# Recognizing a Helical Surface: A Nanobody Against a DUF982 Protein

A protein surface that mixes oily and polar side chains poses two demands at once. A binder must cover the nonpolar groups closely enough to displace water, while leaving the polar groups either solvated or paired. The DUF982 domain-containing protein from an unclassified *Mesorhizobium* offers such a site, a largely helical face where leucine, methionine and tryptophan lie among glutamines and charged residues.

The binder here is a nanobody. All structures and binding outcomes below come from computation, not from measurement.

Target sequence: MSIMWWNGRVPVRGDRVGIIEMVGDVQKASQKLLGWNLGGPRWAQAVQACMEALEGRITPDEARDAFREAAAEQGMYLPNLAVSPQVTLQ

Starting nanobody: QVQLQESGGGLVQAGGSLRLSCAASGNTSSIYVEGWYRQAPGKEREFVAGILIGYLFYADSVKGRFTISRDNAKNTVYLQMNSLKPEDTAVYYCAAYDVGRREDYWGQGTQVTVSS

Residues are numbered sequentially along each chain, without an antibody numbering scheme. In the starting model, the nanobody meets the target through its three binding loops (CDR1, CDR2 and CDR3) and several framework residues. Each variant is made from the running best and compared with it, beginning with this starting design.

## 1. Variant V33L

Predicted binding is essentially unchanged by V33L in CDR1. The binder's Val33 only grazes the target's Leu34 and Val47, whereas the longer leucine settles against the target's Leu34 and Trp43. These are suitable nonpolar partners, but the firmer contact brings no evident benefit, and valine stays.

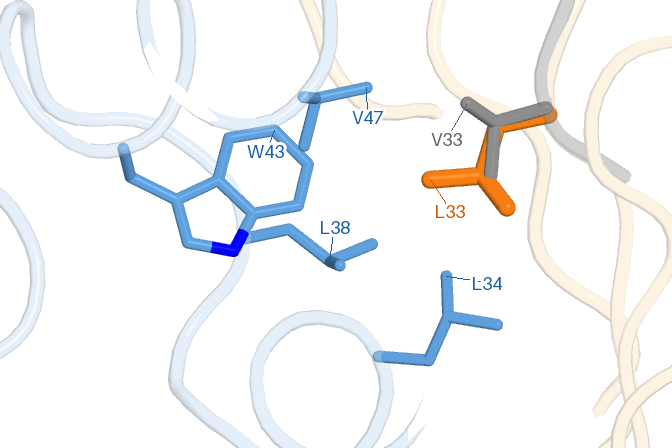
V33L beside the target's Leu34, Leu38, Trp43 and Val47, with the old side chain in gray, the new one in orange and target residues in blue. These views use one predicted model apiece and draw its polar contacts as dashes; the text goes by what most predictions agree on, which may be fewer bonds.

## 2. Variant L52F

L52F, in CDR2, is predicted to impair binding. Leucine rests on the target's Met51, while phenylalanine also reaches Ser30, Val47, Cys50 and Leu54, and the binder's Ile53 gains contact with that same Leu54. A rigid ring may crowd this part of the helical face, so that touching more residues need not mean fitting better. The starting design remains the running best.

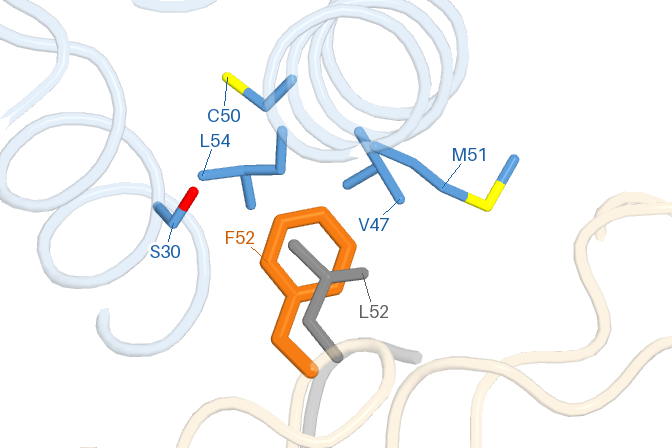
L52F among the target's Ser30, Val47, Cys50, Met51 and Leu54.

## 3. Variant F57L and Y97D

Combining F57L in CDR2 with Y97D in CDR3 is expected to reduce affinity sharply. Beforehand, the binder's Phe57 lies across the target's Gln27, Ser30, Gln31 and Leu34, and its Tyr97 meets the target's Trp43. The variant cannot be placed reliably on the target, so its contacts are unknown. Removing two broad aromatic surfaces, and putting a charge in place of one, plausibly undermines the interface, but the blame cannot be divided. Neither substitution is kept.

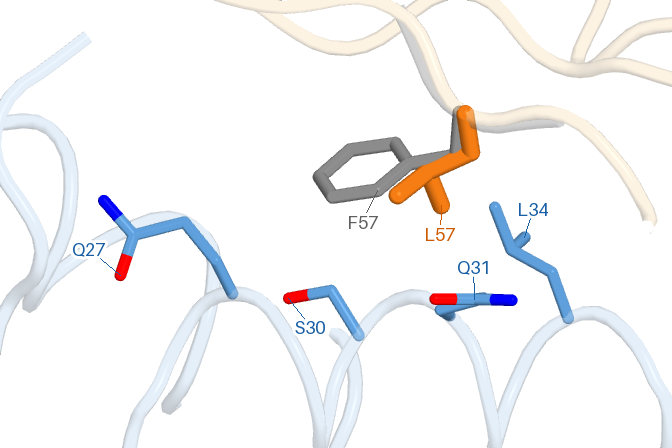
F57L laid onto the earlier design's pose, near the target's Gln27, Ser30, Gln31 and Leu34.

## 4. Variant L52I

With L52I in CDR2, the nanobody is expected to be a stronger binder. Isoleucine keeps leucine's contact with the target's Met51 and adds one with Leu34. The two side chains are isomers, so the gain probably comes from shape: branching closer to the backbone appears to let isoleucine span both nonpolar partners without the bulk of a ring. This variant becomes the running best.

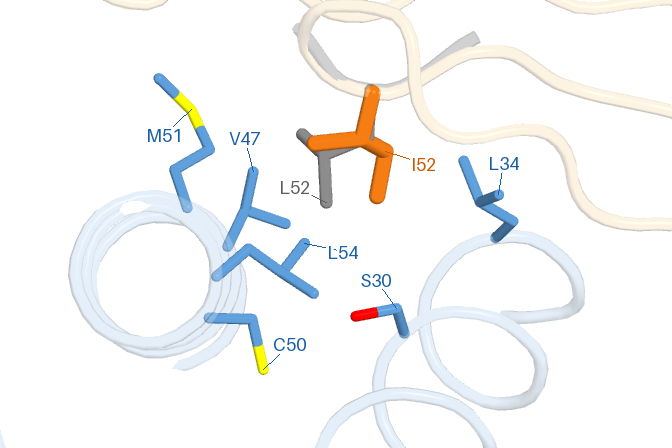
L52I with the target's Leu34, Met51 and neighboring residues.

## 5. Variant I53L and Y55F

Predicted binding is reduced when I53L and Y55F are made together in CDR2. Leucine, like isoleucine, lies against the target's Met51 and Glu55. Phenylalanine preserves tyrosine's packing with the target's Met1 and Leu54 but, lacking a hydroxyl, loses the hydrogen bond to the Leu54 backbone. That loss is the visible difference, although the pair does not establish it as the cause. The running best stays as it is.

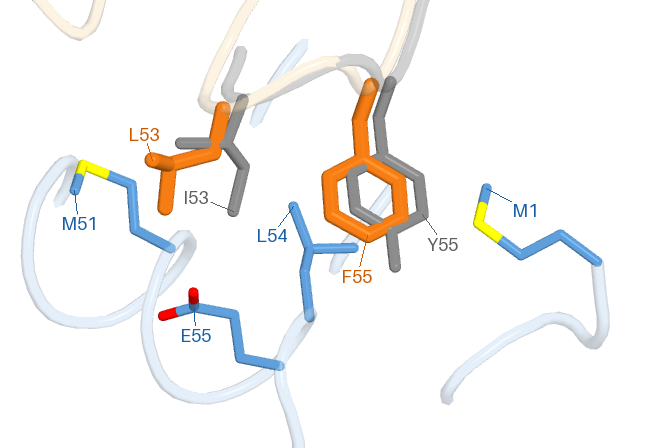
I53L and Y55F facing the target's Met1, Met51, Leu54 and Glu55.

## 6. Variant I52T and R102L

I52T in CDR2, paired with R102L in CDR3, is expected to give a much weaker binder. In the running best, Ile52 spans the target's Leu34 and Met51, and Arg102 rests on the target's Ala44. No dependable pose emerges for the variant. Threonine keeps the branching of isoleucine but is smaller and brings a hydroxyl to a nonpolar spot, which could be costly. The loss of arginine may matter too, and both substitutions are dropped.

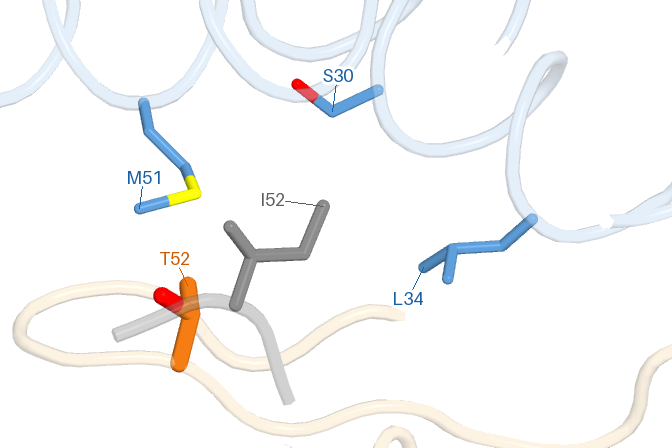
I52T laid onto the earlier design's pose, near the target's Ser30, Leu34 and Met51.

## 7. Variant Y55I

Y55I in CDR2 leaves predicted binding about the same. Isoleucine still covers the target's Met1 and Leu54, though it cannot make tyrosine's hydrogen bond to the Leu54 backbone. That bond therefore seems dispensable, at least with this side chain, which cautions against using it alone to explain variant 5. Tyrosine is retained.

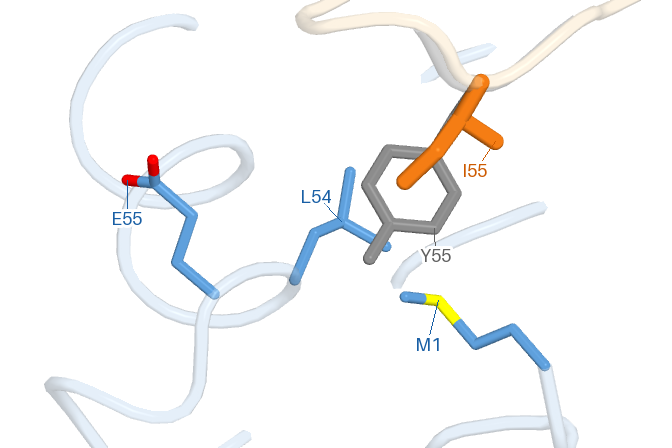
Y55I beside the target's Met1, Leu54 and Glu55.

## 8. Variant Y58D

No appreciable change in affinity is predicted for Y58D in CDR2. This position forms a hydrogen bond to the target's Gln31 through its backbone, which aspartate does equally well, probably explaining the tolerance for so different a side chain. The binder's Tyr55 also gains a hydrogen bond to the target's Glu55, without net benefit. The substitution is not carried forward.

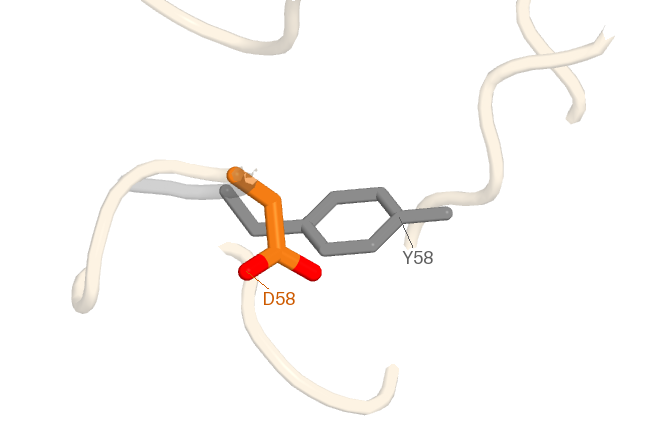
Y58D, with no target residue close enough to be drawn.

## 9. Variant Y97R

Y97R in CDR3 is predicted to impair binding severely. Both tyrosine and arginine lie against the target's Trp43, so the contacts alone do not explain the loss. Arginine can pair well with an indole ring, but here a flexible, charged chain may be a poor replacement for a flat, neutral one in largely nonpolar surroundings. Tyr97 stays in the binder.

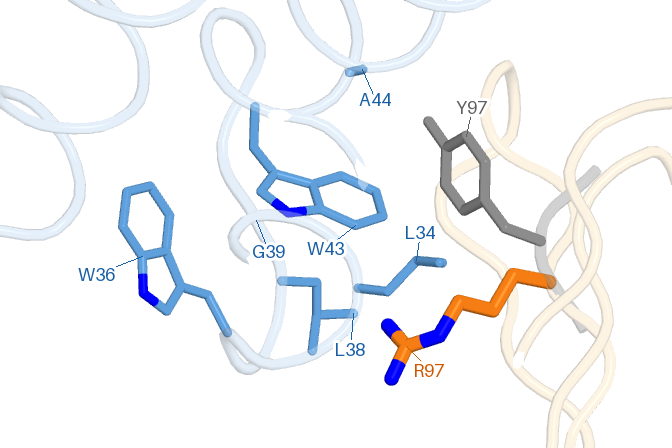
Y97R near the target's Trp43, with Leu34, Trp36, Leu38, Gly39 and Ala44 around it.

## 10. Variant I52F and F57H

The CDR2 substitutions I52F and F57H together are expected to reduce affinity greatly. Phe52 again spreads widely, adding the target's Ser30, Val47, Cys50 and Leu54 to Leu34 and Met51. His57 forms a hydrogen bond to the target's Ser30 and keeps Gln31 and Leu34, but no longer covers Gln27.

Nearby, the binder's Ile53, Tyr55 and Tyr97 pick up contacts, while Tyr55 loses its bond to the target's Leu54 backbone. Crowding at position 52 would agree with variant 2, and the smaller, more polar ring at 57 may add to the cost. Neither is adopted.

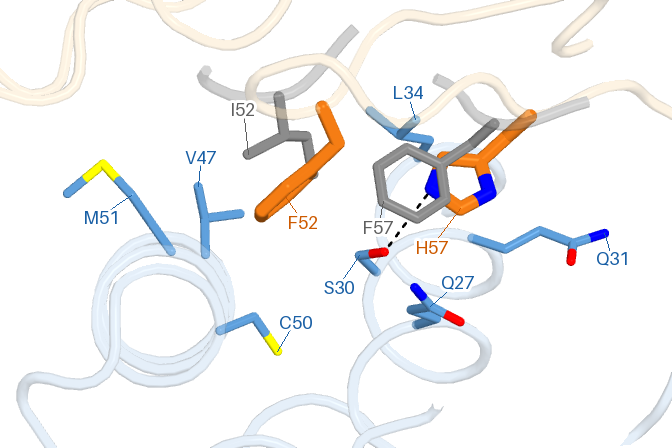
I52F and F57H against the target's Gln27, Ser30, Gln31, Leu34, Val47, Cys50 and Met51.

## 11. Variant I53L and D104V

Predicted binding is improved by I53L in CDR2 combined with D104V in CDR3. Position 53 keeps its contacts with the target's Met51 and Glu55, and position 104 stays against the target's Leu38. The binder's Tyr55 gains a hydrogen bond to the target's Glu55.

Valine is a more natural neighbor for leucine than a carboxylate, which is costly to strip of water. This is an attractive explanation, but neither substitution is tested alone, so the credit belongs to the pair. Both join Ile52 in the new running best.

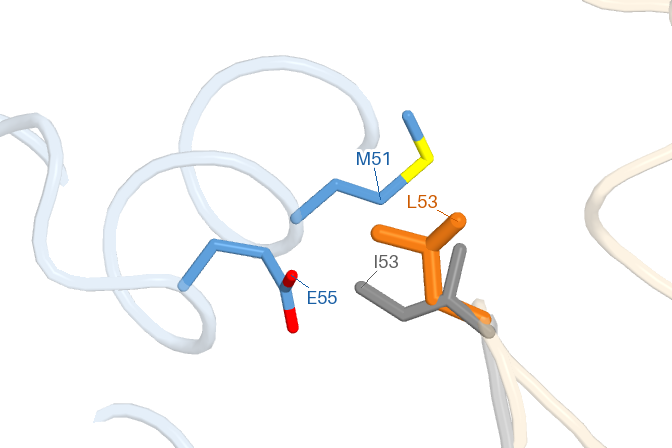
I53L beside the target's Met51 and Glu55.

## 12. Variant E34L

With E34L in CDR1, predicted binding is effectively unchanged. Neither glutamate nor leucine at this binder position makes lasting contact with the target. Exchanging a charge for a nonpolar group seems to offer little when it has no partner to cover, and glutamate is kept.

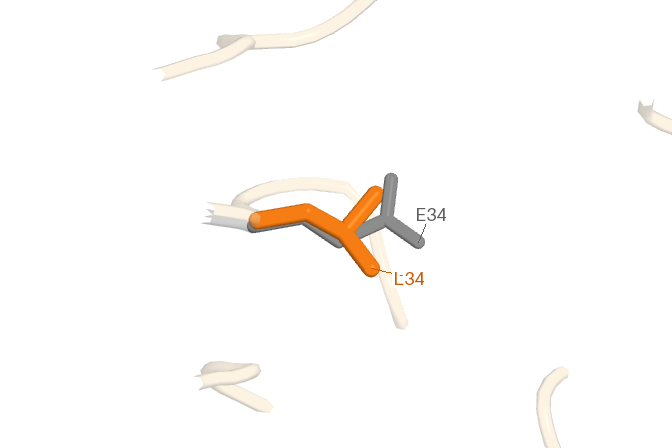
E34L, with no target residue near enough to be drawn.

## 13. Variant Y32D

Y32D in CDR1 is expected to yield a weaker binder. Aspartate still touches the target's Met51, but a short, charged group probably suits its nonpolar thioether less well than the face of a tyrosine ring does. Elsewhere, the binder's Asp60 gains a hydrogen bond to the target's Gln31, and Tyr55 loses its bond to the target's Glu55. The running best is unchanged.

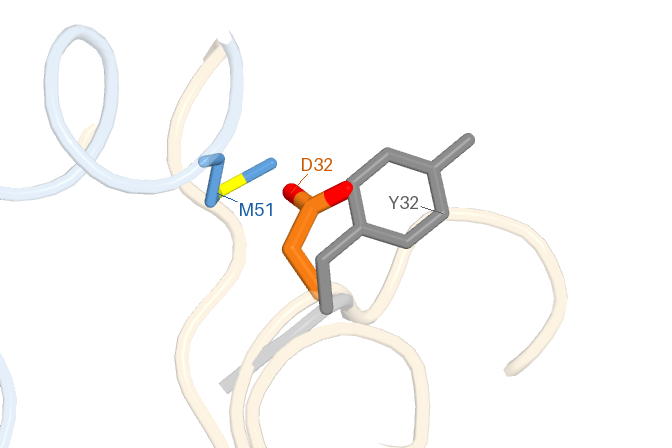
Y32D next to the target's Met51.

## 14. Variant Y32S

Y32S, at the same CDR1 position, is predicted to impair binding. Serine makes no sustained contact with the target, giving up tyrosine's hold on Met51. The binder's Leu53 also leaves the target's Glu55, and Tyr55 loses both hydrogen bonds. New contacts from the binder's Asp60 to the target's Gln31, and from Tyr97 to the target's Ala44, do not compensate.

Since neutral serine also falls short, aspartate's charge is unlikely to be the whole problem in variant 13. The ring's broad surface seems to matter, and tyrosine stays.

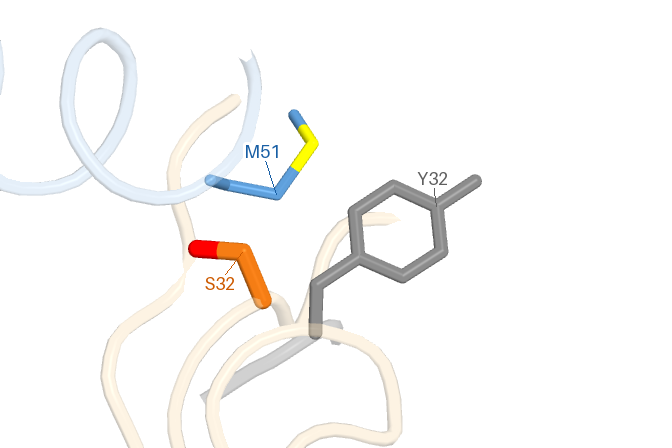
Y32S next to the target's Met51.

## 15. Variant V33L and L53S

Making V33L in CDR1 with L53S in CDR2 is expected to reduce affinity. Leu33 turns valine's light touch into packing against the target's Leu34, Trp43 and Val47. Ser53 keeps contact with the target's Met51 and trades packing on Glu55 for a hydrogen bond to it. Meanwhile, the binder's Tyr55 loses its own bond to that glutamate, and Tyr97 replaces Arg102 against the target's Ala44.

V33L alone was neutral in the starting design, so suspicion falls on serine, whose hydrogen bond may not repay the lost nonpolar surface. Both substitutions are set aside.

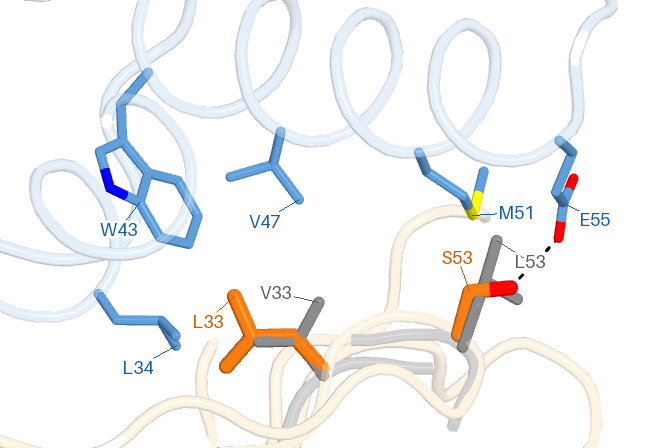
V33L and L53S with the target's Leu34, Trp43, Val47, Met51 and Glu55.

## 16. Variant L53F

Predicted binding holds roughly level with L53F in CDR2. Phenylalanine keeps the target's Met51 but not Glu55. The binder's Tyr32 and Ile52 both lose contact with that methionine, and Tyr55 loses its bond to the glutamate. In exchange, Ile52 reaches the target's Val47, while the binder's Asp60 forms a salt bridge with the target's Lys28 and a hydrogen bond with Gln31. The gains and losses appear to cancel, and leucine is retained.

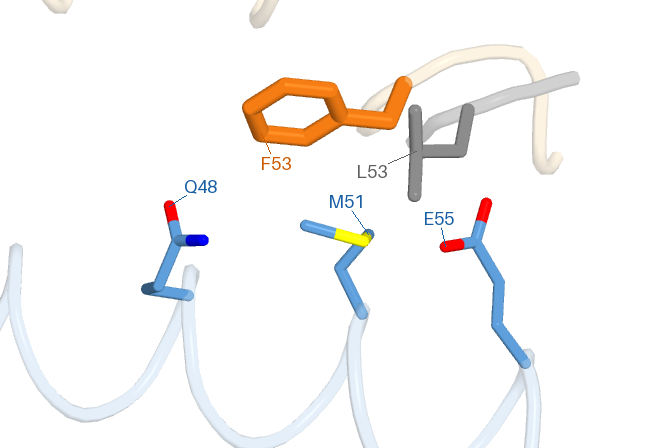
L53F near the target's Gln48, Met51 and Glu55.

## 17. Variant I52V

I52V in CDR2 is predicted to impair binding. In the running best, Ile52 touches the target's Ser30, Leu34 and Met51. Valine, one carbon shorter, reaches only Leu34, and the binder's Tyr55 loses both hydrogen bonds. Branching near the backbone is apparently insufficient without the length to span the site, so isoleucine stays.

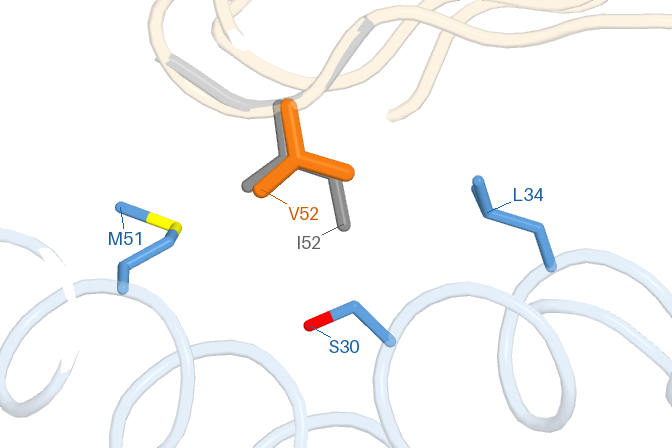
I52V beside the target's Ser30, Leu34 and Met51.

## The resulting design

The best design overall is variant 11, which carries L52I, I53L and D104V. It is expected to be a much stronger binder than the starting nanobody, and its interface is modelled with confidence.

Final nanobody: QVQLQESGGGLVQAGGSLRLSCAASGNTSSIYVEGWYRQAPGKEREFVAGIILGYLFYADSVKGRFTISRDNAKNTVYLQMNSLKPEDTAVYYCAAYDVGRREVYWGQGTQVTVSS

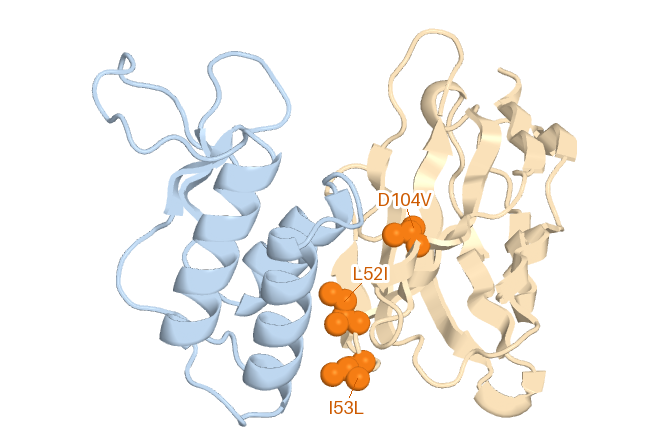
The whole final complex, with the target in pale blue, the binder in pale orange and the side chains that differ from the start as orange spheres.

## What this target wants from a binder

The predictions favor closely fitted, nonpolar coverage of the target's Leu34, Leu38, Trp43 and Met51. Binder position 52 is especially sensitive to shape: isoleucine does better than leucine, while valine appears too short and phenylalanine too bulky. Around the target's Met51, they also favor tyrosine at binder position 32 over small polar residues, and a sizeable hydrophobic side chain at 53.

In CDR3, the models favor keeping Tyr97 against the target's Trp43. Val104 suits the target's Leu38, although its support comes only in combination with Leu53. The binder's Phe57 is prudent to keep, with the caveat that it is only ever replaced alongside another residue. Framework residues Tyr37, Phe47 and Trp106 complete the coverage of the target's Leu34 and Leu38 but are untested. Binder positions 33, 34, 55 and 58 each tolerate a single substitution, with position 55 keeping its nonpolar contact with the target's Met1 and Leu54.

The predictions argue against a charge at binder position 32 or 97, against a ring at 52, and against trading nonpolar packing for a hydrogen bond. Extra contacts alone are a poor guide on this surface, where the favored side chains match their neighbors in both shape and polarity.